Scientist: Which surface of the target, a bacterial STAS domain protein, does this binder cover?

Target: MTEMFSVDVQEKDGGVVILRTHGYLNNLLGKEIISICEEKIEAGKTHFLIDFKDTQLVNSLGISILLEVIQKLQMVGGALGSFNLSPMVNKTFIIMGLDQYSNVFTDETEAVKAYLN

Starting binder: NDKEEERAKKFQALFEQKDDSKIEEVYDKVFDKYKEKLQKAKKSGNPELLKKVFEQFDIEFEKELESQ

Folding the sequences together gives this model.
């Protein structure tokens, strides 16, 4: 239990994929996120949520990877959403425009409801 | 690359040692310094410029946190 970062993957009924991230969202964690997203997209998943409860900070490399994920999801008619943002992550999302290119939700319940069909 | 990954690992170890309140204090201090430059870059409509300014912010934030 000395991992500095990790991702727990949960698939909800209705096909929504939740990525519960732990640790600093930089290029290391970001590489894991995009790898999982690519795998799930190939398996037919289109709607993804990131739970930021245990990720308090994101840097420019992490943001670049999230923008790439958003673009990949747009290409398949899907979407990326996020919830439980810290104040620091929220500030970064707003200035980098992720709140315009993706959905930011208050909590998991709101997020899952938005992506259920 | 290996060099970026090594830096990321070193900073993550430092990050784990700091209190959350200290991290936020340093973040807000440096963010206040870069806020206008970031907003100006966003307003320009040039995503590469915005990315570069945010990279400058990252570098200064990490250096400042290391100095604490």
């Amino acid at each position: 239990m000395t991992e500095m970062f990790s991702v727990d993957v949960q698939e909800k009924d209705g096909g929504v994929v939740i990525l519960r991230t732990h640790g600093y969202l930089n290029n290391l964690l970001g590489k894991e996120i995009i790898s999982i997203c690519e795998e799930k997209i190939e398996a037919g998943k289109t709607h993804f949520l990131i739970d930021f409860k245990d990720t308090q900070l994101v840097n420019s490399l992490g943001i670049s990877i999230l923008l790439e994920v958003i673009q990949k999801l747009q290409m398949v008619g899907g979407a990326l959403g996020s919830f439980n943002l810290s104040p620091m992550v929220n500030k970064t999302f707003i200035i980098m425009g992720l709140d315009q290119y993706s959905n930011v939700f208050t909590d998991e319940t709101e997020a899952v409801k938005a992506y259920l069909n | 690359n290996d060099k970026e990954e090594e830096r990321a690992k070193k900073f993550q170890a430092l990050f784990e040692q700091k209190d959350d309140s200290k991290i936020e204090e340093v973040y807000d201090k440096v963010f206040d310094k870069y806020k206008e430059k970031l907003q100006k870059a966003k307003k320009s409509g040039n995503p590469e410029l915005l990315k570069k300014v945010f990279e400058q912010f990252d570098i200064e934030f990490e250096k400042e946190l290391e100095s604490q």

Colleague: The minibinder's three helices lie across target helices and loops, covering hydrophobic residues such as Leu57, Met88, Ile95 and Met96, and polar ones such as Lys31, Ser60 and Lys91. Every structure and binding outcome here comes from computation, not experiment.

Scientist: Would aspartate in place of binder Glu5, with tyrosine in place of Leu38, be worth keeping?

Colleague: Yes, predicted binding improves. Asp5 retains the salt bridge to target Lys31 and contact with Leu28, and adds a hydrogen bond to Asn27, which the shorter acid may suit. Tyr38 rests on target Ile95, as leucine does. Either could be responsible, and both carry forward.

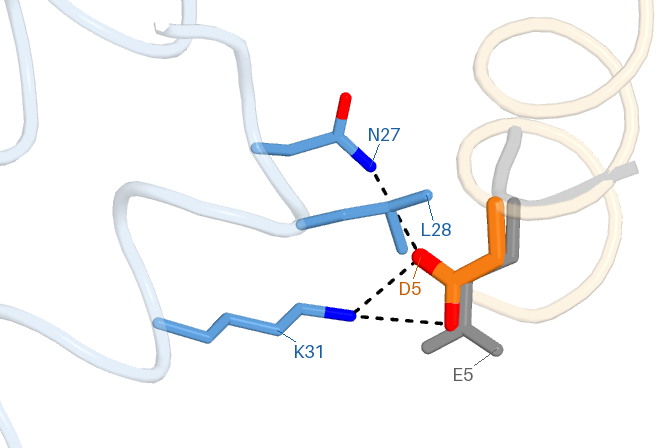
Aspartate in place of Glu5 near Asn27, Leu28 and Lys31, with the old side chain gray, the new orange and target residues blue. Only one of the repeated predictions is pictured each time, with dashes for its possible hydrogen bonds; only those that persist from model to model count as bonds in the text.

Scientist: What is the net effect of isoleucine in place of Glu4 and histidine in place of Gln12?

Colleague: A predicted loss against the best design so far. Ile4 gains contact with target Asn27. His12 still bonds to the backbone of target Met4 and reaches Phe5, but gives up Tyr24 and the Asn26 hydrogen bond, perhaps because a ring cannot mimic the flexible amide.

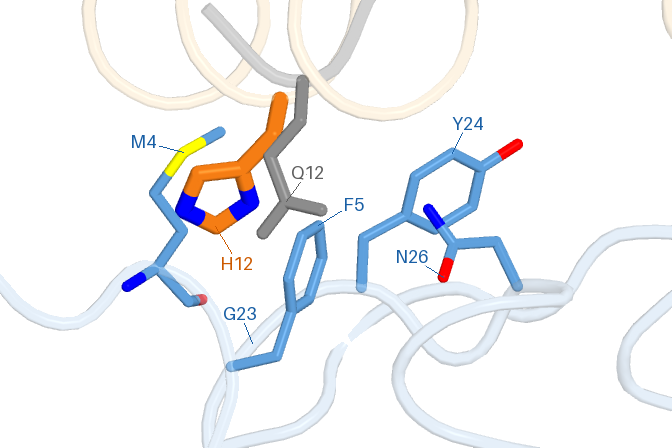
Histidine in place of Gln12, with target Met4, Phe5, Tyr24 and Asn26.

Scientist: Is a mutant with glutamine in place of Phe54 and asparagine in place of Glu55 stronger or weaker?

Colleague: Weaker, the model says. Phe54 nestles among target Asn59, Ser60, Ile63, Thr92 and Met96, whereas glutamine reaches only Ser60 and Met96. Position 55 just grazes the target either way, so lost hydrophobic packing is the likelier cause.

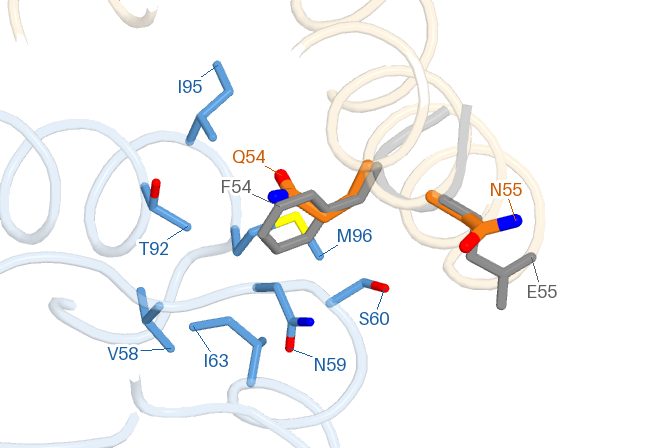
Glutamine in place of Phe54 and asparagine in place of Glu55, with target Ser60, Ile63, Thr92 and Met96.

Scientist: How do you rate tyrosine in place of Asp5 with isoleucine in place of Phe61?

Colleague: It probably falls far below the best design so far. The mutant cannot be placed reliably on the target, so its contacts are unknown. It removes both the acid facing target Lys31 and the ring against Leu57, and either might matter.

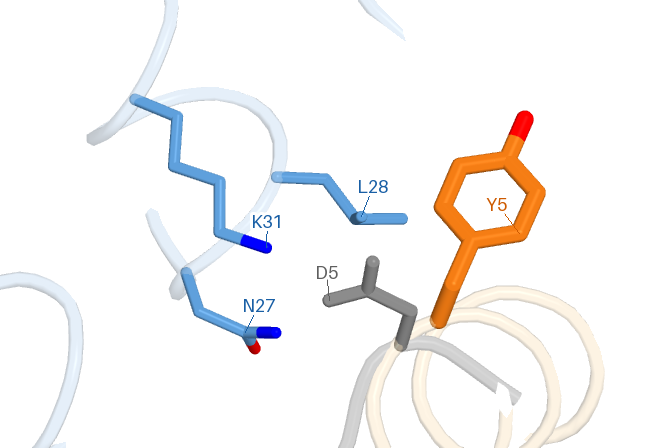
Tyrosine in place of Asp5, overlaid on the earlier design's pose, with target Asn27, Leu28 and Lys31.

Scientist: Is methionine in place of Phe11, with aspartate in place of Glu55, worth adopting?

Colleague: Not especially; predicted binding barely changes. Methionine takes over the contact with target Tyr24. Asp55 gains a hydrogen bond to target Ser60 while binder Asp58 loses one, and Gln12 switches partners, so gains and losses may cancel.

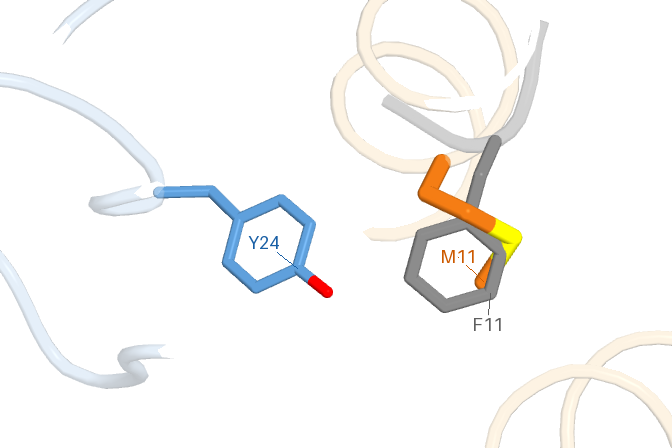
Methionine in place of Phe11, beside target Tyr24.

Scientist: What results overall from valine in place of Asp5 and histidine in place of Glu55?

Colleague: A net loss in modelled binding. Valine still touches target Leu28 but can neither pair with Lys31 nor hydrogen-bond to Asn27. His55 stays at the margin, so the missing acid at position 5 seems the better explanation.

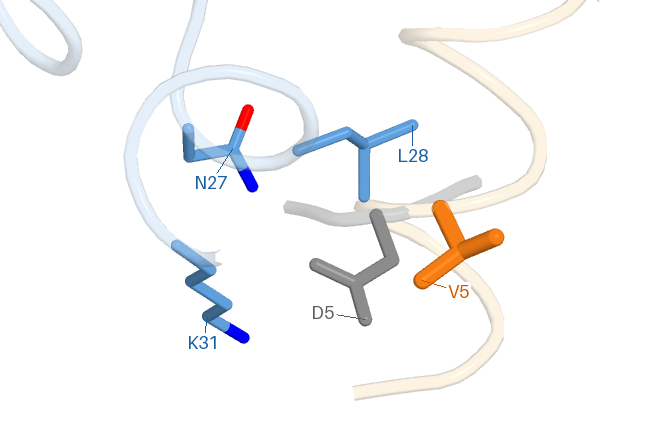
Valine in place of Asp5, with target Asn27, Leu28 and Lys31.

Scientist: Does tyrosine in place of Gln39, with proline in place of Glu55, strengthen or weaken binding?

Colleague: It is predicted to weaken it greatly. Tyr39 actually gains contact with target Ile95, and although binder Gln12 loses its bond to target Asn26, the contacts hardly explain such a drop. Proline lacks a backbone hydrogen-bond donor and may distort the third helix.

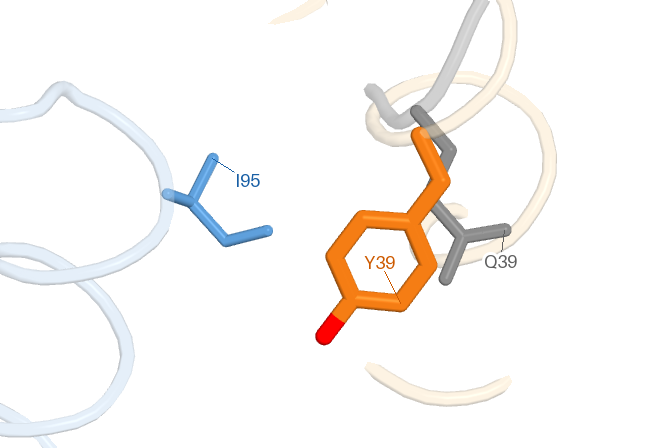
Tyrosine in place of Gln39, beside target Ile95.

Scientist: How does phenylalanine in place of Ala8, with histidine in place of Lys9, compare?

Colleague: It probably underperforms the best design so far. Alanine touches only target Leu28, while Phe8 also reaches Phe5, Tyr24 and Asn26, and His9 meets Met4. Yet binder Gln12 loses its Asn26 bond, so the added bulk may crowd this polar patch.

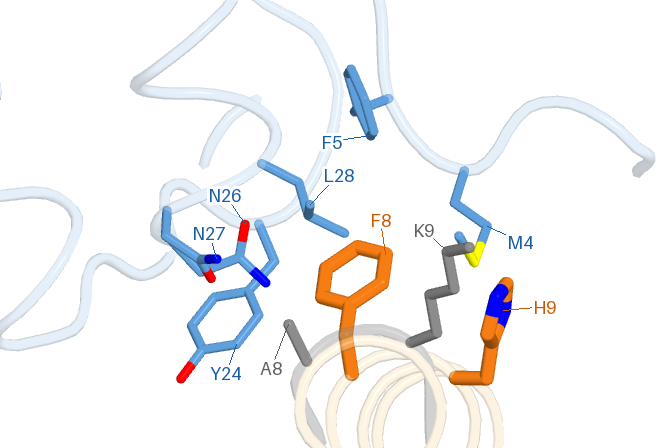
Phenylalanine in place of Ala8 and histidine in place of Lys9, with target Met4, Phe5, Tyr24, Asn26 and Leu28.

Scientist: Would you keep methionine in place of Lys42 and arginine in place of Glu55?

Colleague: No, predicted binding declines. Lys42 donates hydrogen bonds to the backbone of target Ile94 and Ile95, at a helix end. Methionine preserves only the nonpolar contact with Ile95, and Arg55's new contact with target Leu61 apparently does not compensate.

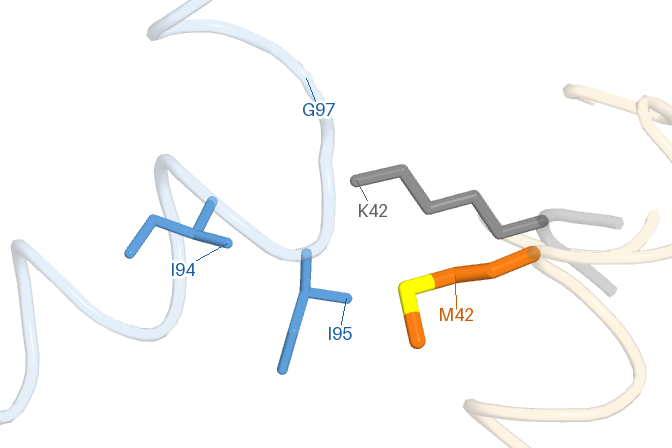
Methionine in place of Lys42, with target Ile94, Ile95 and Gly97.

Scientist: What is the net effect of aspartate in place of Glu16 and arginine in place of Phe31?

Colleague: A large predicted loss. Position 16 only brushes target Met4 either way. Phe31 lies along target Lys91, and arginine keeps that contact but brings positive charges together, so repulsion is the likely cause.

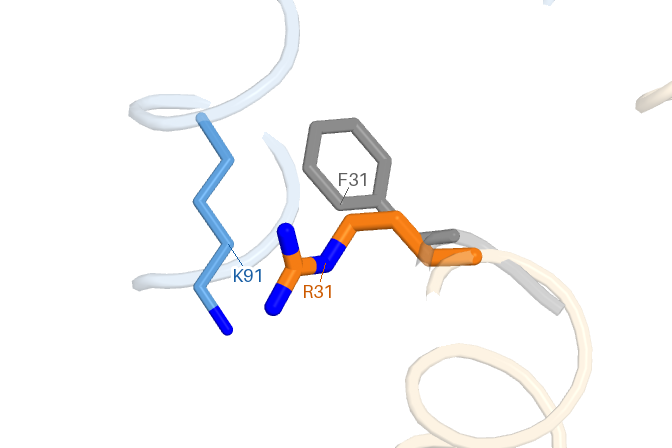
Arginine in place of Phe31, beside target Lys91.

Scientist: Stronger or weaker with valine in place of both Asp5 and Tyr38?

Colleague: Much weaker, by prediction. Val5 again forfeits the bonds to target Asn27 and Lys31. Val38 still touches target Ile95, but binder Phe54 loses target Ile63. The drop exceeds that of the earlier Val5 mutant, hinting that a small, branched residue suits helical position 38 poorly.

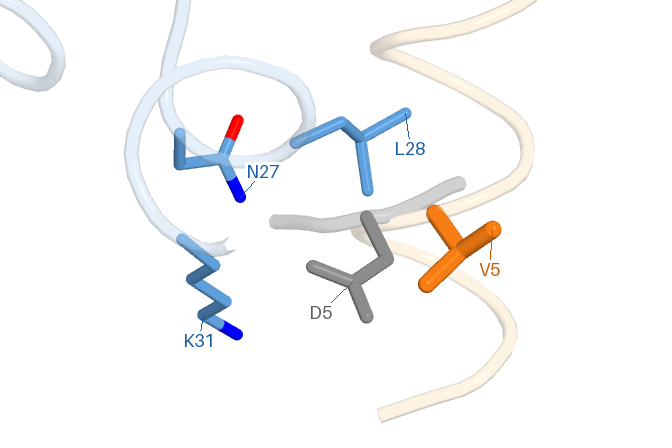
Valine in place of Asp5, near target Asn27, Leu28 and Lys31.

Scientist: How would you judge asparagine in place of Gln12 with isoleucine in place of Phe15?

Colleague: It probably outperforms the best design so far, and both changes carry forward. Asn12 keeps the hydrogen bond to target Asn26 and touches Met4, though without the backbone bond. Ile15 keeps target Leu57, which binder Ile23 now also reaches. Both changed residues lose target Tyr24, so the contacts do not readily explain the gain.

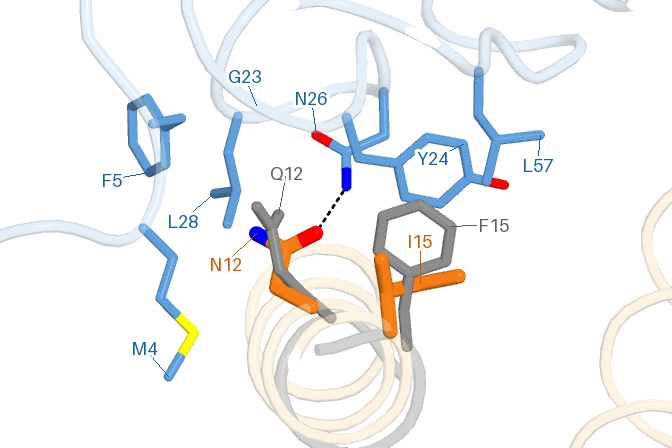
Asparagine in place of Gln12 and isoleucine in place of Phe15, with target Met4, Tyr24, Asn26 and Leu57.

Scientist: Are isoleucine in place of Phe31 and tryptophan in place of Asp58 worth keeping?

Colleague: No, modelled binding falls sharply. Ile31 shifts from target Lys91 to Ile95. Trp58 spreads over target Tyr24, Leu57, Val58 and Asn59 and bonds to Tyr24, but abandons aspartate's hydrogen bonds to Ser60. Broader contact may be a poor substitute for that polar anchor.

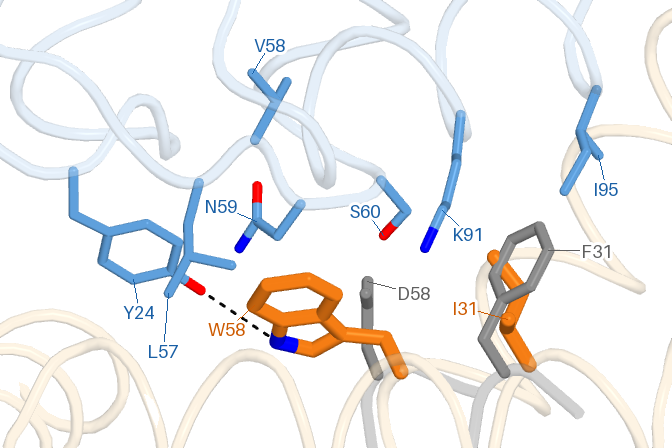
Tryptophan in place of Asp58 and isoleucine in place of Phe31, with target Tyr24, Leu57, Ser60, Lys91 and Ile95.

Scientist: Where do methionine in place of Glu4 and tyrosine in place of Leu50 leave binding?

Colleague: At a predicted net loss. Met4 trades a backbone hydrogen bond with target Asn27 for contact with Leu61. Tyr50 meets target Met96 as leucine does, but binder Lys42 loses its Ile94 bond and its packing against Ile95, possibly displaced by the ring.

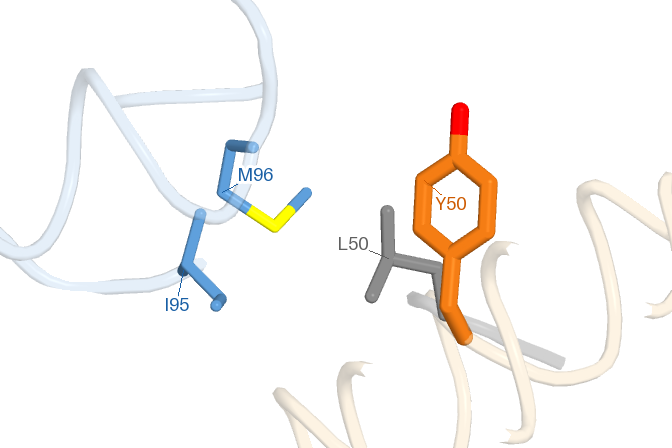
Tyrosine in place of Leu50, with target Ile95 and Met96.

Scientist: Does phenylalanine in place of both Tyr27 and Lys51 make a stronger or weaker binder?

Colleague: A stronger one in the predictions, so both changes stay. Lys51 only skims target Ser64, whereas Phe51 settles against Ser60, Ile63, Ser64, Leu67 and Met96. Phe27 loses hydrogen bonds to target Thr92 and the Met88 backbone, but still lies against Leu57 and Met88 and adds Lys91. Covering more hydrophobic surface plausibly drives the gain.

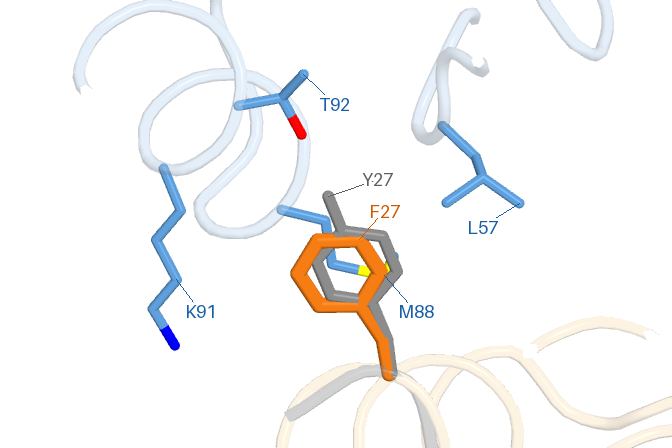
Phenylalanine in place of Tyr27, with target Leu57, Met88, Lys91 and Thr92.

Scientist: How do you assess tryptophan in place of Glu4 with tyrosine in place of Asp5?

Colleague: It probably trails the best design so far. Trp4 loses target Leu61 and the Asn27 backbone-mediated bond, while Tyr5 keeps only Leu28, losing Asn27 and Lys31. Aromatic rings seem ill matched to this polar edge.

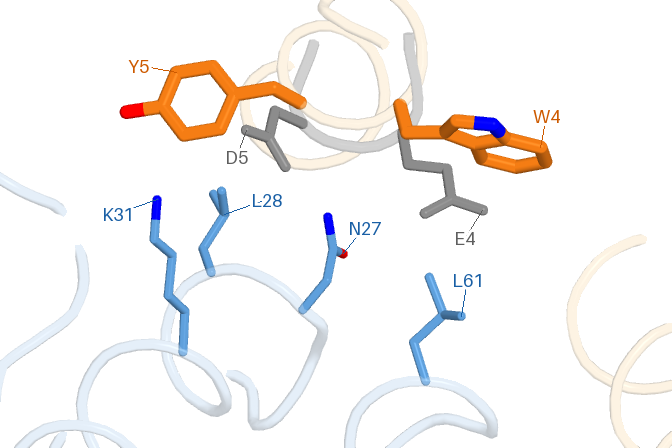
Tyrosine in place of Asp5 and tryptophan in place of Glu4, with target Asn27, Leu28, Lys31 and Leu61.

Scientist: Would glutamate in place of Phe11 and leucine in place of Tyr38 be worth adopting?

Colleague: Not really; expected binding is about the same. Glu11 stays against target Tyr24 and adds hydrogen bonds to Asn26 and Asn59. Leu38 still meets target Ile95, but binder Lys42 loses its hold on that residue, perhaps offsetting the new bonds.

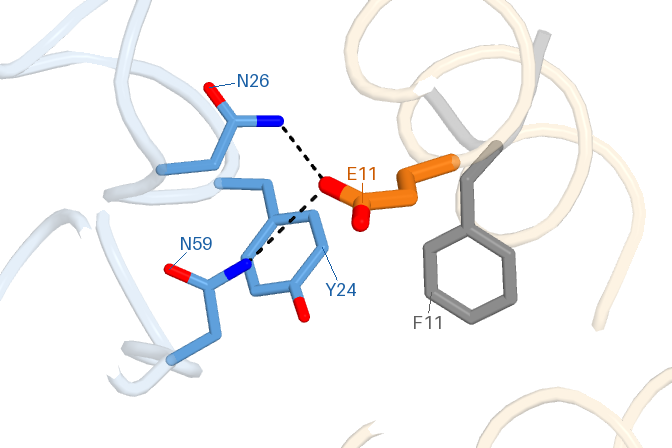
Glutamate in place of Phe11, with target Tyr24, Asn26 and Asn59.

Scientist: What is the net result of tyrosine in place of Phe27 and leucine in place of Phe51?

Colleague: A loss in computed binding. Tyr27 gives up target Lys91 and regains its hydrogen bonds to Met88 and Thr92, while Leu51 reaches only Met96. This suggests that the ring's broad reach at position 51 is worth more than those bonds.

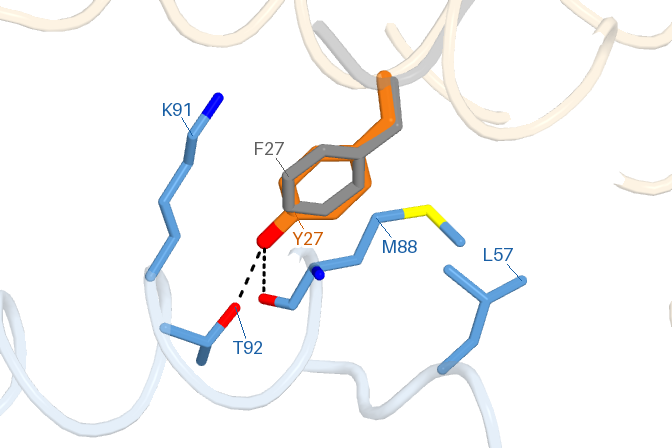
Tyrosine in place of Phe27, with target Leu57, Met88, Lys91 and Thr92.

Scientist: Is binding stronger or weaker with alanine in place of Glu4 and asparagine in place of Asp58?

Colleague: Weaker, as modelled. Ala4 keeps its backbone bond to target Asn27 but loses Leu61. Asn58 still bonds to the backbone of target Ser60, though no longer to its side chain, and binder Phe51 loses Ser60 too. A carboxylate may engage this serine better than an amide.

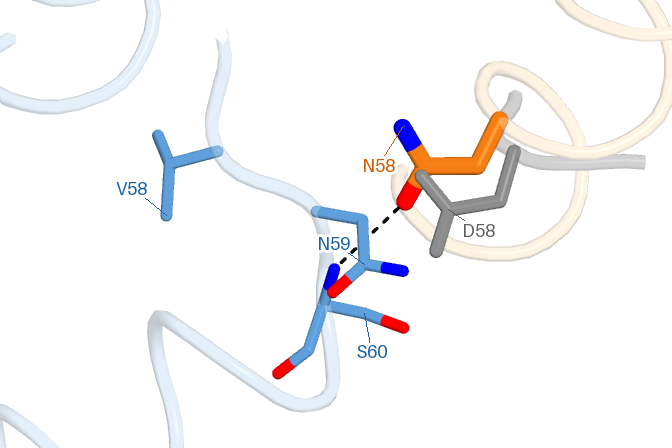
Asparagine in place of Asp58, with target Val58, Asn59 and Ser60.

Scientist: Which design comes out best overall?

Colleague: The one carrying Asp5, Asn12, Ile15, Phe27, Tyr38 and Phe51. It is predicted to bind far better than the start, with a confidently modelled interface.

Final binder: NDKEDERAKKFNALIEQKDDSKIEEVFDKVFDKYKEKYQKAKKSGNPELLFKVFEQFDIEFEKELESQ

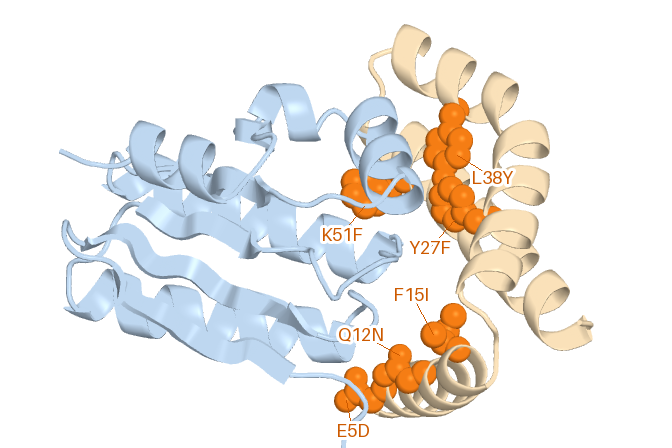
The final complex, with the target pale blue, the binder pale orange and side chains that differ from the start as orange spheres.

Scientist: So what does this target want from a binder?

Colleague: The predictions favor a hydrophobic center held by specific polar contacts, although paired changes leave individual credit uncertain. Phenylalanines at binder positions 51 and 54 cover target Ile63 and Met96, those at 27 and 61 meet Leu57, and Phe31 lies along Lys91. Tyrosine or leucine at 38 suits target Ile95.

Around that center, they favor binder Asp5 for target Asn27 and Lys31, an amide at 12 for Asn26, Lys42 for the backbone of Ile94 and Ile95, and Asp58 for Ser60. Position 11 appears tolerant. They argue against removing either aspartate, putting positive charge at 31 beside target Lys91, placing proline in the third helix, shrinking position 38 to valine, or adding bulky rings at 8 and 50, where neighboring hydrogen bonds may suffer.